Interviewer: A phenylalanine with tyrosines close by marks this site on the target, an immunity protein 63 domain-containing protein from Alphaproteobacteria.

The target sequence is: MNIPNEILTTYRRLSEKMNGQPSDFPLGTAPDNFGGRHLEVSEDGKMALVATDRGVETKRLETYSVDELMYWIFKSYANSKAFYRKNAQYDYVKSQEMALEEIGKVSVEWRERLRQEQSNDQS

The starting minibinder, 65 residues long, is: MEEVREKVLEELRKISGLDDKEYRKKFRELLENNKDAYEVILELYKGRGPFDFDDIAIASRRLVQ

Modelled complex:
Amino acid sequence: MNIPNEILTTYRRLSEKMNGQPSDFPLGTAPDNFGGRHLEVSEDGKMALVATDRGVETKRLETYSVDELMYWIFKSYANSKAFYRKNAQYDYVKSQEMALEEIGKVSVEWRERLRQEQSNDQS
Amino acid sequence: MEEVREKVLEELRKISGLDDKEYRKKFRELLENNKDAYEVILELYKGRGPFDFDDIAIASRRLVQ
């Protein structure tokens, strides 16, 4: 296991706000080859969320900030929860609203940030 | 079930050649307008994550290309 304790501890604390109880860190450190993300941490402290699909890297987000990393992780978690909530039919707008509600449990600032990102996606 | 999945993949293939912006729009519409498409995509990514919607769209496009 190579994930720094600060990341694990911070995630547990923030997950309690979203879920009502602390949760284990959800990402592995090896590629998930069907659109999933994994965490890479370099020796100099750079953290990367890396998306892979069948052996090909499709997205890479890098930061030195644990706070920025947590935003990305909880945003993805909120979006995943909204998508996997099986209803009779997919509703993209409703899914966006559900993601805002979920991330807002952790941070009002993050909810506003996500709302702005969702609005910009329309263009 | 195999027949439904193949039909959904064919619909994906039809839109997979569009440019990125138009593909993302059509992918969203496909999931909204076709319950079978939503269910097939859910099953393909079951147990995967966390992800953003764009990750699913990209992986699905690559699956049928």

How do they meet?

Designer: All the structures and binding effects here are computed, not measured. That phenylalanine, the target's Phe83, forms an aromatic patch with Tyr84, Tyr90 and Tyr92, against which the binder's helices lie. Nearby, the binder's Asp52 and Asp55 face a polar region that includes the target's Arg37, Lys59, Ser76 and Asn79.

Interviewer: What does the first step, G49E, do?

Designer: The binder's Gly49 sits in a loop, grazing the target's Leu27. Predicted affinity is essentially unchanged, so the start remains the running best. The glutamate hydrogen-bonds to the target's Ser80, perhaps gaining only what it costs to shed water.

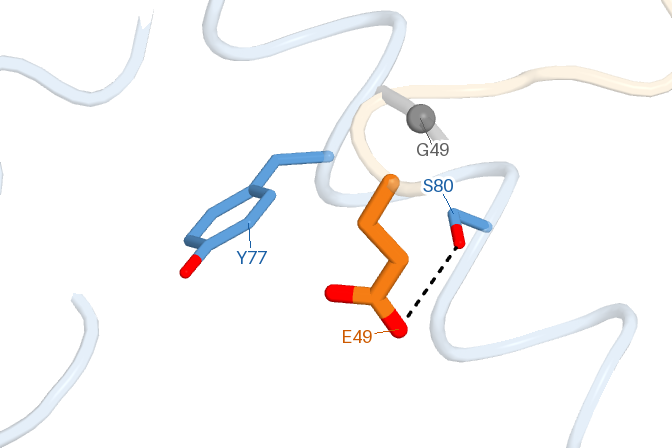
G49E beside target Tyr77 and Ser80, with the old side chain gray, the new one orange and target residues blue. Dashes in these pictures mark polar contacts in a single prediction; the text counts only contacts that most of the models share.

Interviewer: What about L42A, R48K and F51S together?

Designer: The binder's Leu42, in helix 3, rests on target Phe83 and Tyr84. In the loop, Arg48 touches target Phe34, and Phe51's backbone hydrogen-bonds to target Ser80. Predicted affinity rises, making this the running best. In a shifted pose, Ala42 keeps both partners, Lys48 has no steady contact, and Ser51 bonds backbone to backbone with Ser80. The binder's Arg24 gains a salt bridge to target Asp121. Smaller side chains may let the binder settle differently, but this step isolates no single mutation.

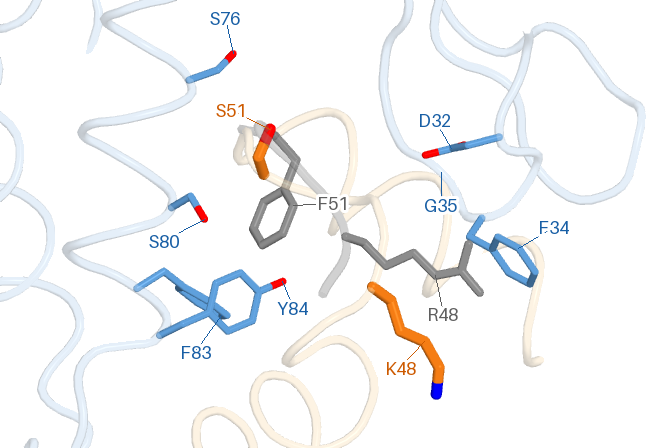
F51S and R48K near target Phe34, Ser76 and Ser80.

Interviewer: And Y45D on that design?

Designer: The binder's Tyr45, in helix 3, leans on target Tyr84. The mutation is predicted to destabilize the complex severely and is dropped. No reliable pose emerges; a charge probably suits this aromatic surface poorly.

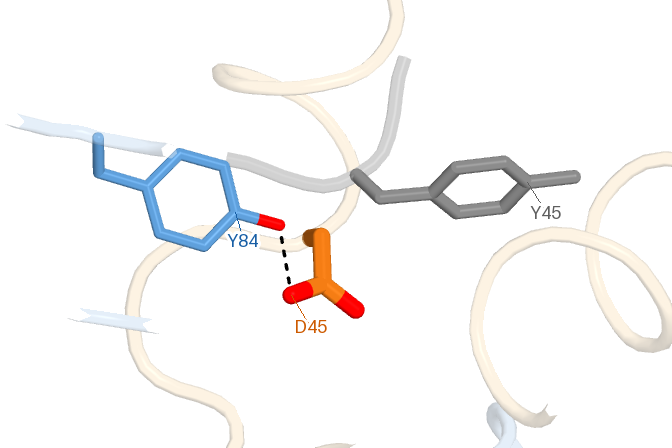
Y45D beside target Tyr84.

Interviewer: How do Y38N, F53T and I58L fare?

Designer: The binder's Tyr38, in helix 3, hydrogen-bonds to target Phe83's backbone and nestles among Phe83, Tyr90, Asp91, Tyr92 and Ser95. In helix 4, Phe53 touches target Tyr92, and Ile58 touches target Thr58. This is a far poorer predicted binder and is set aside. It cannot be placed with confidence. Losing aromatic packing is a plausible cause, though the mutations cannot be separated.

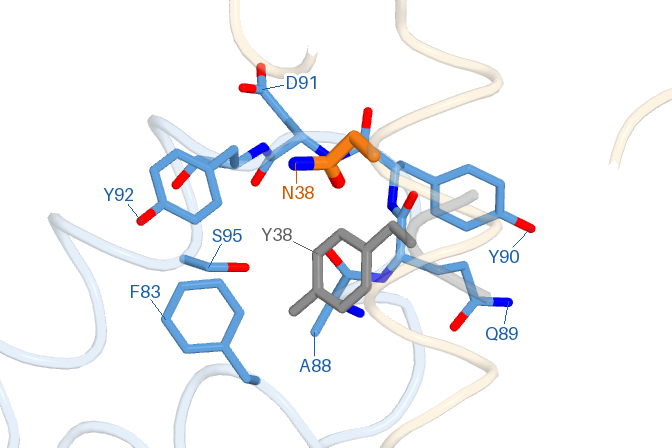
Y38N among target Phe83, Tyr90 and Tyr92.

Interviewer: What happens with P50F?

Designer: The binder's loop residue Pro50 touches target Gly35, and its backbone hydrogen-bonds to target Tyr84. The change is predicted to boost binding and joins the running best. Phenylalanine keeps those contacts and reaches target Asp53, while the binder's Glu32 gains a hydrogen bond to target Gln122. The larger ring may cover more surface, or removing proline may relax the loop.

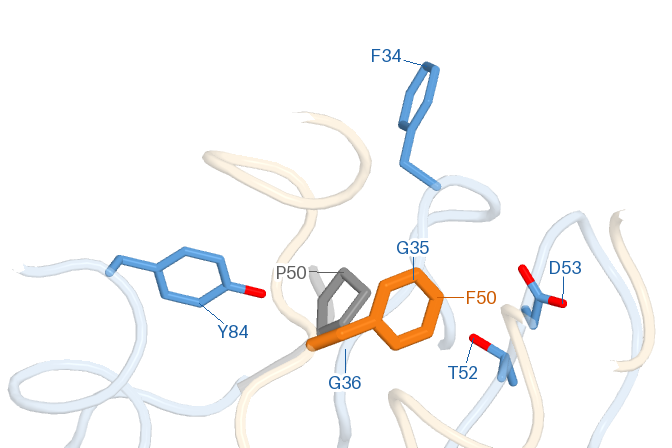
P50F near target Gly35, Asp53 and Tyr84.

Interviewer: And K35A, G49E and S51I?

Designer: The binder's Lys35, in helix 3, hydrogen-bonds to target Ala88's backbone, and Gly49 brushes target Gly36. Ser51 fits against target Ser76 and Ser80, bonding to the former's backbone. Predicted affinity falls sharply, and none is kept. The pose shifts: Ala35 skims target Gln89, Glu49 meets target Tyr77 and Ser80, and Ile51 moves to target Gly35. Crowding in the loop could be responsible.

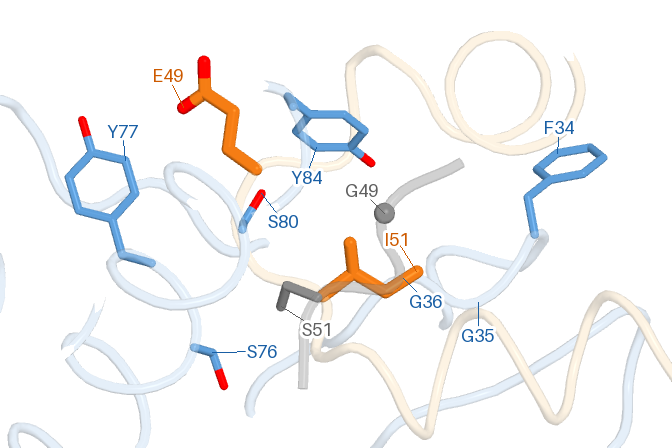
S51I and G49E near target Gly35, Tyr77 and Ser80.

Interviewer: What does S51I do alone?

Designer: It replaces the same serine, tucked against target Ser76 and Ser80. This is predicted to diminish binding greatly, so serine stays. Isoleucine makes only glancing contacts, and the binder's neighboring Asp52 loses its hydrogen bond to target Asn79. A branched, nonpolar group seems ill suited to this polar spot.

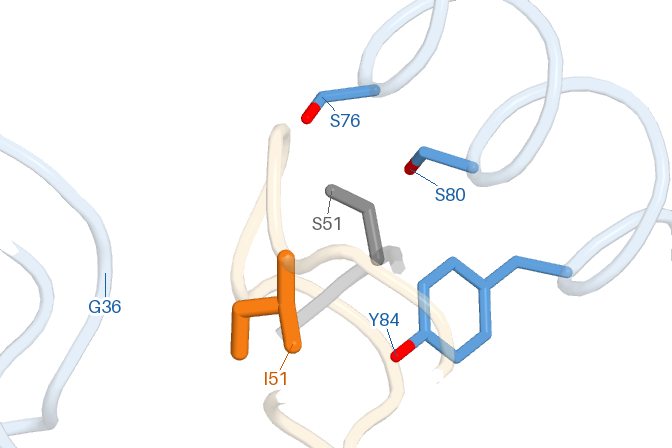
S51I among target Gly36, Ser76, Ser80 and Tyr84.

Interviewer: And G49E alone, on the current running best?

Designer: The binder's Gly49 now lies lightly against target Gly36. Here predicted affinity falls steeply, and glycine is retained. Glutamate forms a salt bridge with target Arg37 and touches Ser80, but the pose shifts, and the binder's Arg24 and Arg28 lose their bridges to target Asp121. Since this mutation is neutral in the starting design, its cost apparently depends on the surrounding residues.

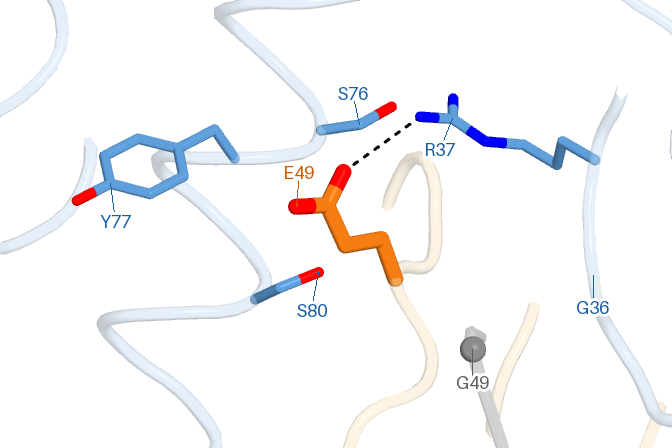
G49E near target Gly36, Arg37 and Ser80.

Interviewer: What comes of Y38F, K46D and D54E?

Designer: The binder's Tyr38 sits in the aromatic patch, bonded to target Phe83's backbone. Loop residue Lys46 touches target Tyr84 near Lys86, and Asp54, in helix 4, pairs with target Lys59. The combination is predicted to destabilize the complex markedly and is discarded. Asp46 still touches Tyr84 and Glu54 keeps the salt bridge, but Phe38 retains only packing with Phe83 and Tyr90. The missing hydroxyl is a suspect, though it is not isolated.

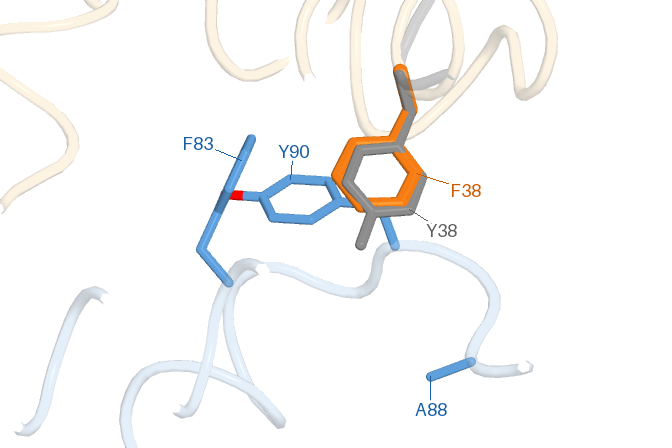
Y38F near target Phe83, Ala88 and Tyr90, with the old binder laid onto the new pose.

Interviewer: How about S51F?

Designer: That restores the binder's original residue where serine meets target Ser76 and Ser80. It gives a much poorer predicted binder and is not kept. The ring lies against target Gly35, while the binder's Phe50 loses both that contact and its bond to target Tyr84. Bulk here appears to disturb the loop.

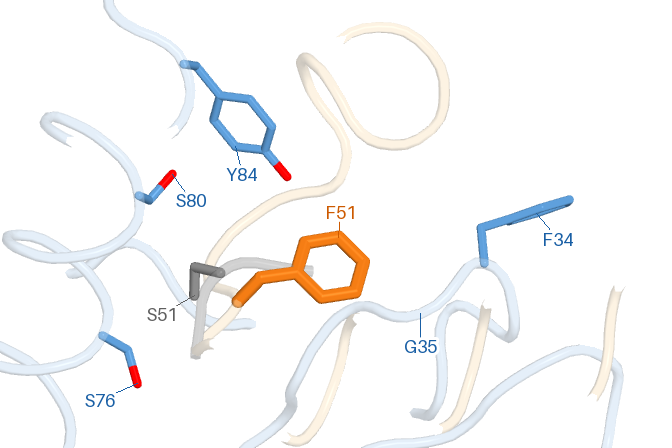
S51F near target Gly35, Ser76 and Ser80.

Interviewer: And next door, D52S?

Designer: The binder's Asp52 forms a salt bridge with target Arg37 and hydrogen-bonds to target Ser76 and Asn79. Predicted affinity falls a long way, so aspartate stays. Serine scarcely reaches Asn79, and the pose shifts. It probably lacks both the charge and the reach to hold this network together.

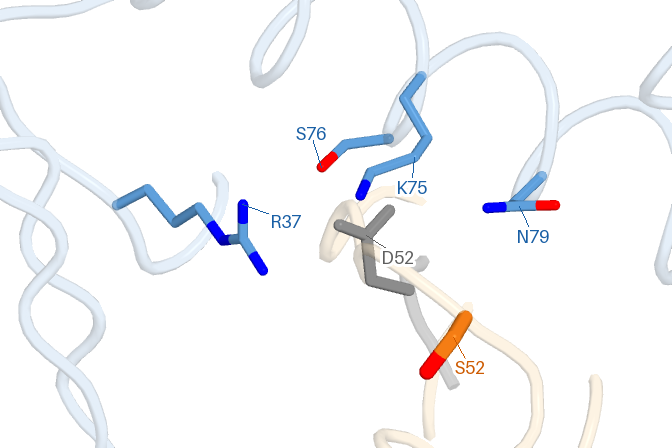
D52S among target Arg37, Ser76 and Asn79.

Interviewer: What does I58V do?

Designer: The binder's Ile58 rests against target Thr58. Trimming it is predicted to diminish binding strongly, and the running best stands. Valine still touches Thr58, while binder Arg24 loses its bridge to target Asp121 and binder Asp52 loses target Ser76. The local contact does not explain so large an effect.

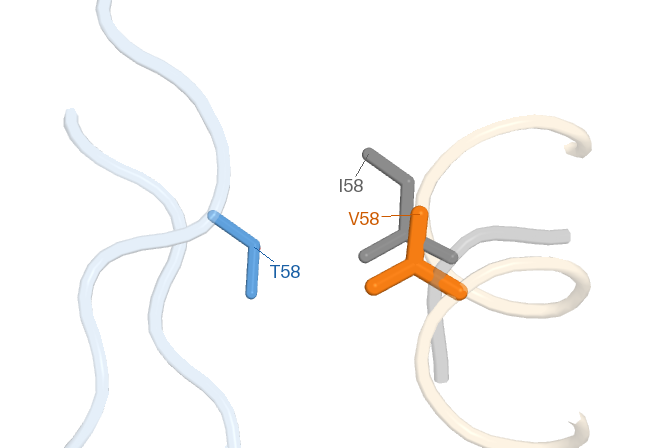
I58V beside target Thr58.

Interviewer: And Y45L?

Designer: The binder's Tyr45 still leans on target Tyr84. Leucine is predicted to stabilize the complex, and this becomes the running best. It keeps that contact, and the binder's Asp55 gains a salt bridge to target Lys59, although binder Glu32 loses target Val93 and Gln122. Taken with Y45D, this suggests that the position needs nonpolar packing but no ring.

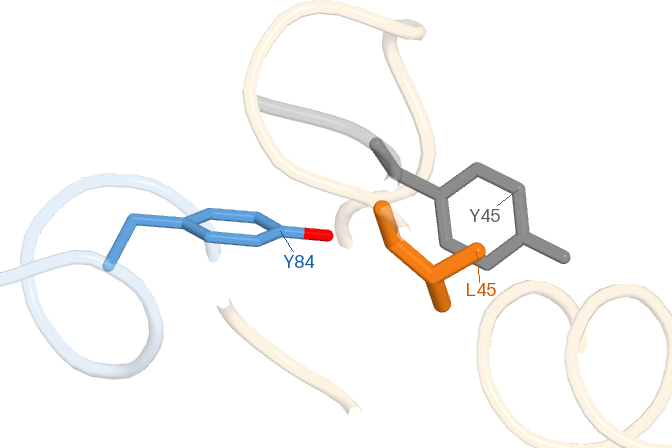
Y45L beside target Tyr84.

Interviewer: What about R24H, Y38F and I56A?

Designer: The binder's Arg24, in helix 2, now has no steady partner. Tyr38 hydrogen-bonds to target Ser95 and Phe83's backbone, and Ile56, in helix 4, touches that same Phe83. Predicted affinity falls heavily, and all are dropped. There is no trustworthy pose to inspect, but removing both the hydroxyl and the isoleucine's bulk may loosen the hold around Phe83.

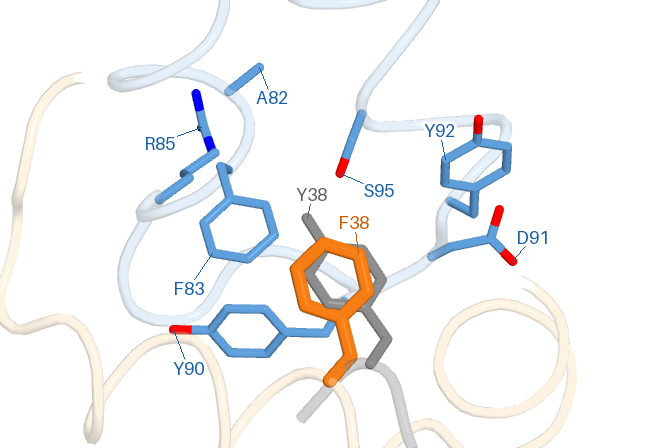
Y38F among target Phe83, Tyr90, Tyr92 and Ser95.

Interviewer: How does S51I fare with Leu45 in the binder?

Designer: The binder's Ser51 still fits against target Ser76 and Ser80. Isoleucine again makes a far poorer predicted binder and is rejected. It only skims the target, the pose shifts, and the binder's Lys46 and Phe50 lose contacts with target Tyr84. The space again seems to suit a small polar residue.

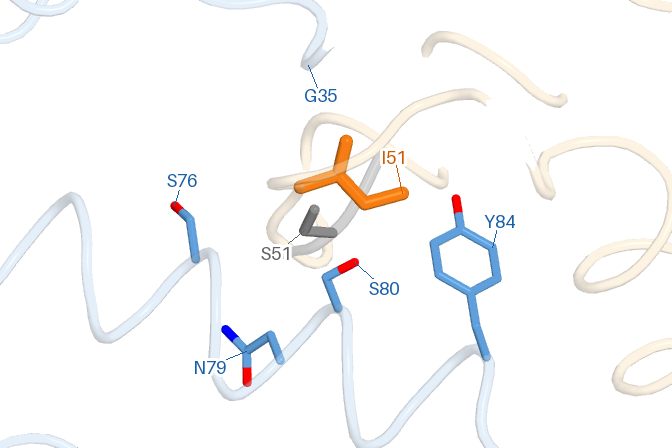
S51I near target Ser76, Asn79, Ser80 and Tyr84.

Interviewer: And R28Y, K46W and F53I?

Designer: The binder's Arg28, in helix 2, forms a salt bridge with target Asp121, bonds to its backbone and touches Gln122. Lys46 meets target Tyr84, and Phe53 brushes target Tyr92 and Asp121. This step is predicted to destabilize the complex greatly and is not carried forward. No dependable pose results. Losing arginine's charge pairing may matter, but the other mutations could contribute.

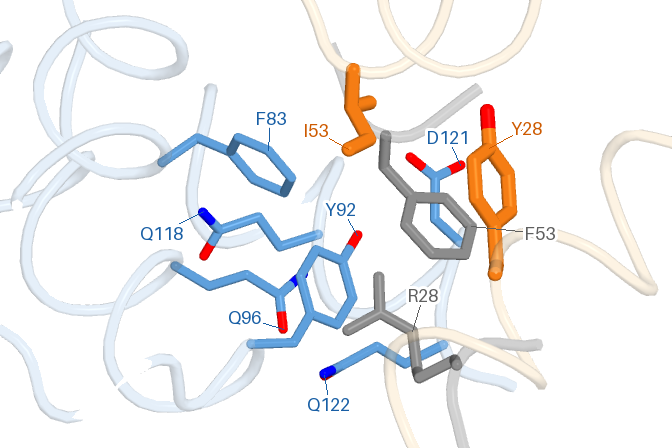
R28Y and F53I near target Tyr92, Asp121 and Gln122.

Interviewer: What happens with R24L, E39Q and F53Y?

Designer: The binder's Arg24 has no lasting contact, Glu39 in helix 3 touches target Tyr90, and Phe53 grazes target Tyr92 and Asp121. Together they are predicted to diminish binding sharply, leaving the running best unchanged. Leu24 finds no steady partner, Gln39 bonds to Tyr90's backbone, and Tyr53 stays peripheral. The binder's Ala42 loses target Tyr84, but these modest changes leave the result unexplained.

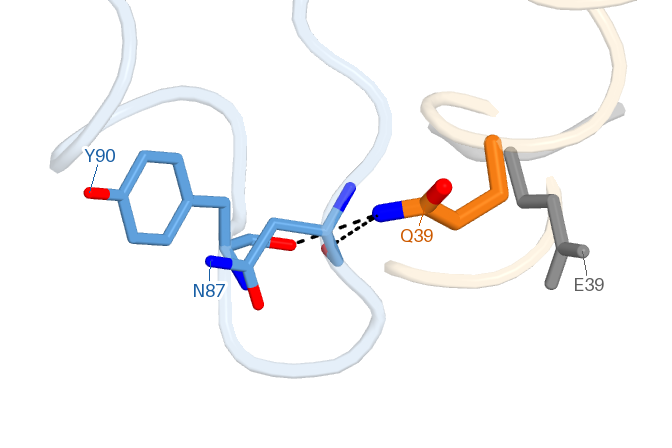
E39Q beside target Asn87 and Tyr90.

Interviewer: Which design is best overall?

Designer: The one carrying L42A, Y45L, R48K, P50F and F51S. It is a far better predicted binder than the start, with a confidently modelled interface.

Its sequence is: MEEVREKVLEELRKISGLDDKEYRKKFRELLENNKDAYEVIAELLKGKGFSDFDDIAIASRRLVQ

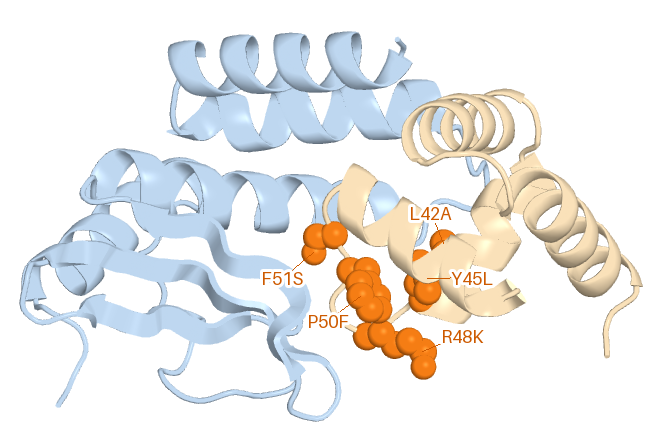
The final complex, with the target pale blue, the binder pale orange and side chains that differ from the start as orange spheres.

Interviewer: So what does this target want from a binder?

Designer: At the target's aromatic patch, the predictions favor keeping binder Tyr38, which combines ring packing with hydrogen bonds to target Phe83 and Ser95, though it is only ever changed alongside other residues. Binder Ala42 and Ile56 also cover Phe83. Against target Tyr84, position 45 does best with nonpolar leucine.

In the binder's loop, they favor glycine at 49, phenylalanine over proline at 50, a small polar serine at 51, and aspartate at 52 for target Arg37, Ser76 and Asn79. Salt bridges complete the modelled interface: binder Arg28 with target Asp121, binder Asp55 with target Arg37 and Lys59, and binder Arg62 with target Asp53.

The predictions argue against aspartate at binder position 45, bulk at 51, serine at 52, valine at 58, and glutamate at 49 once the surrounding loop has changed.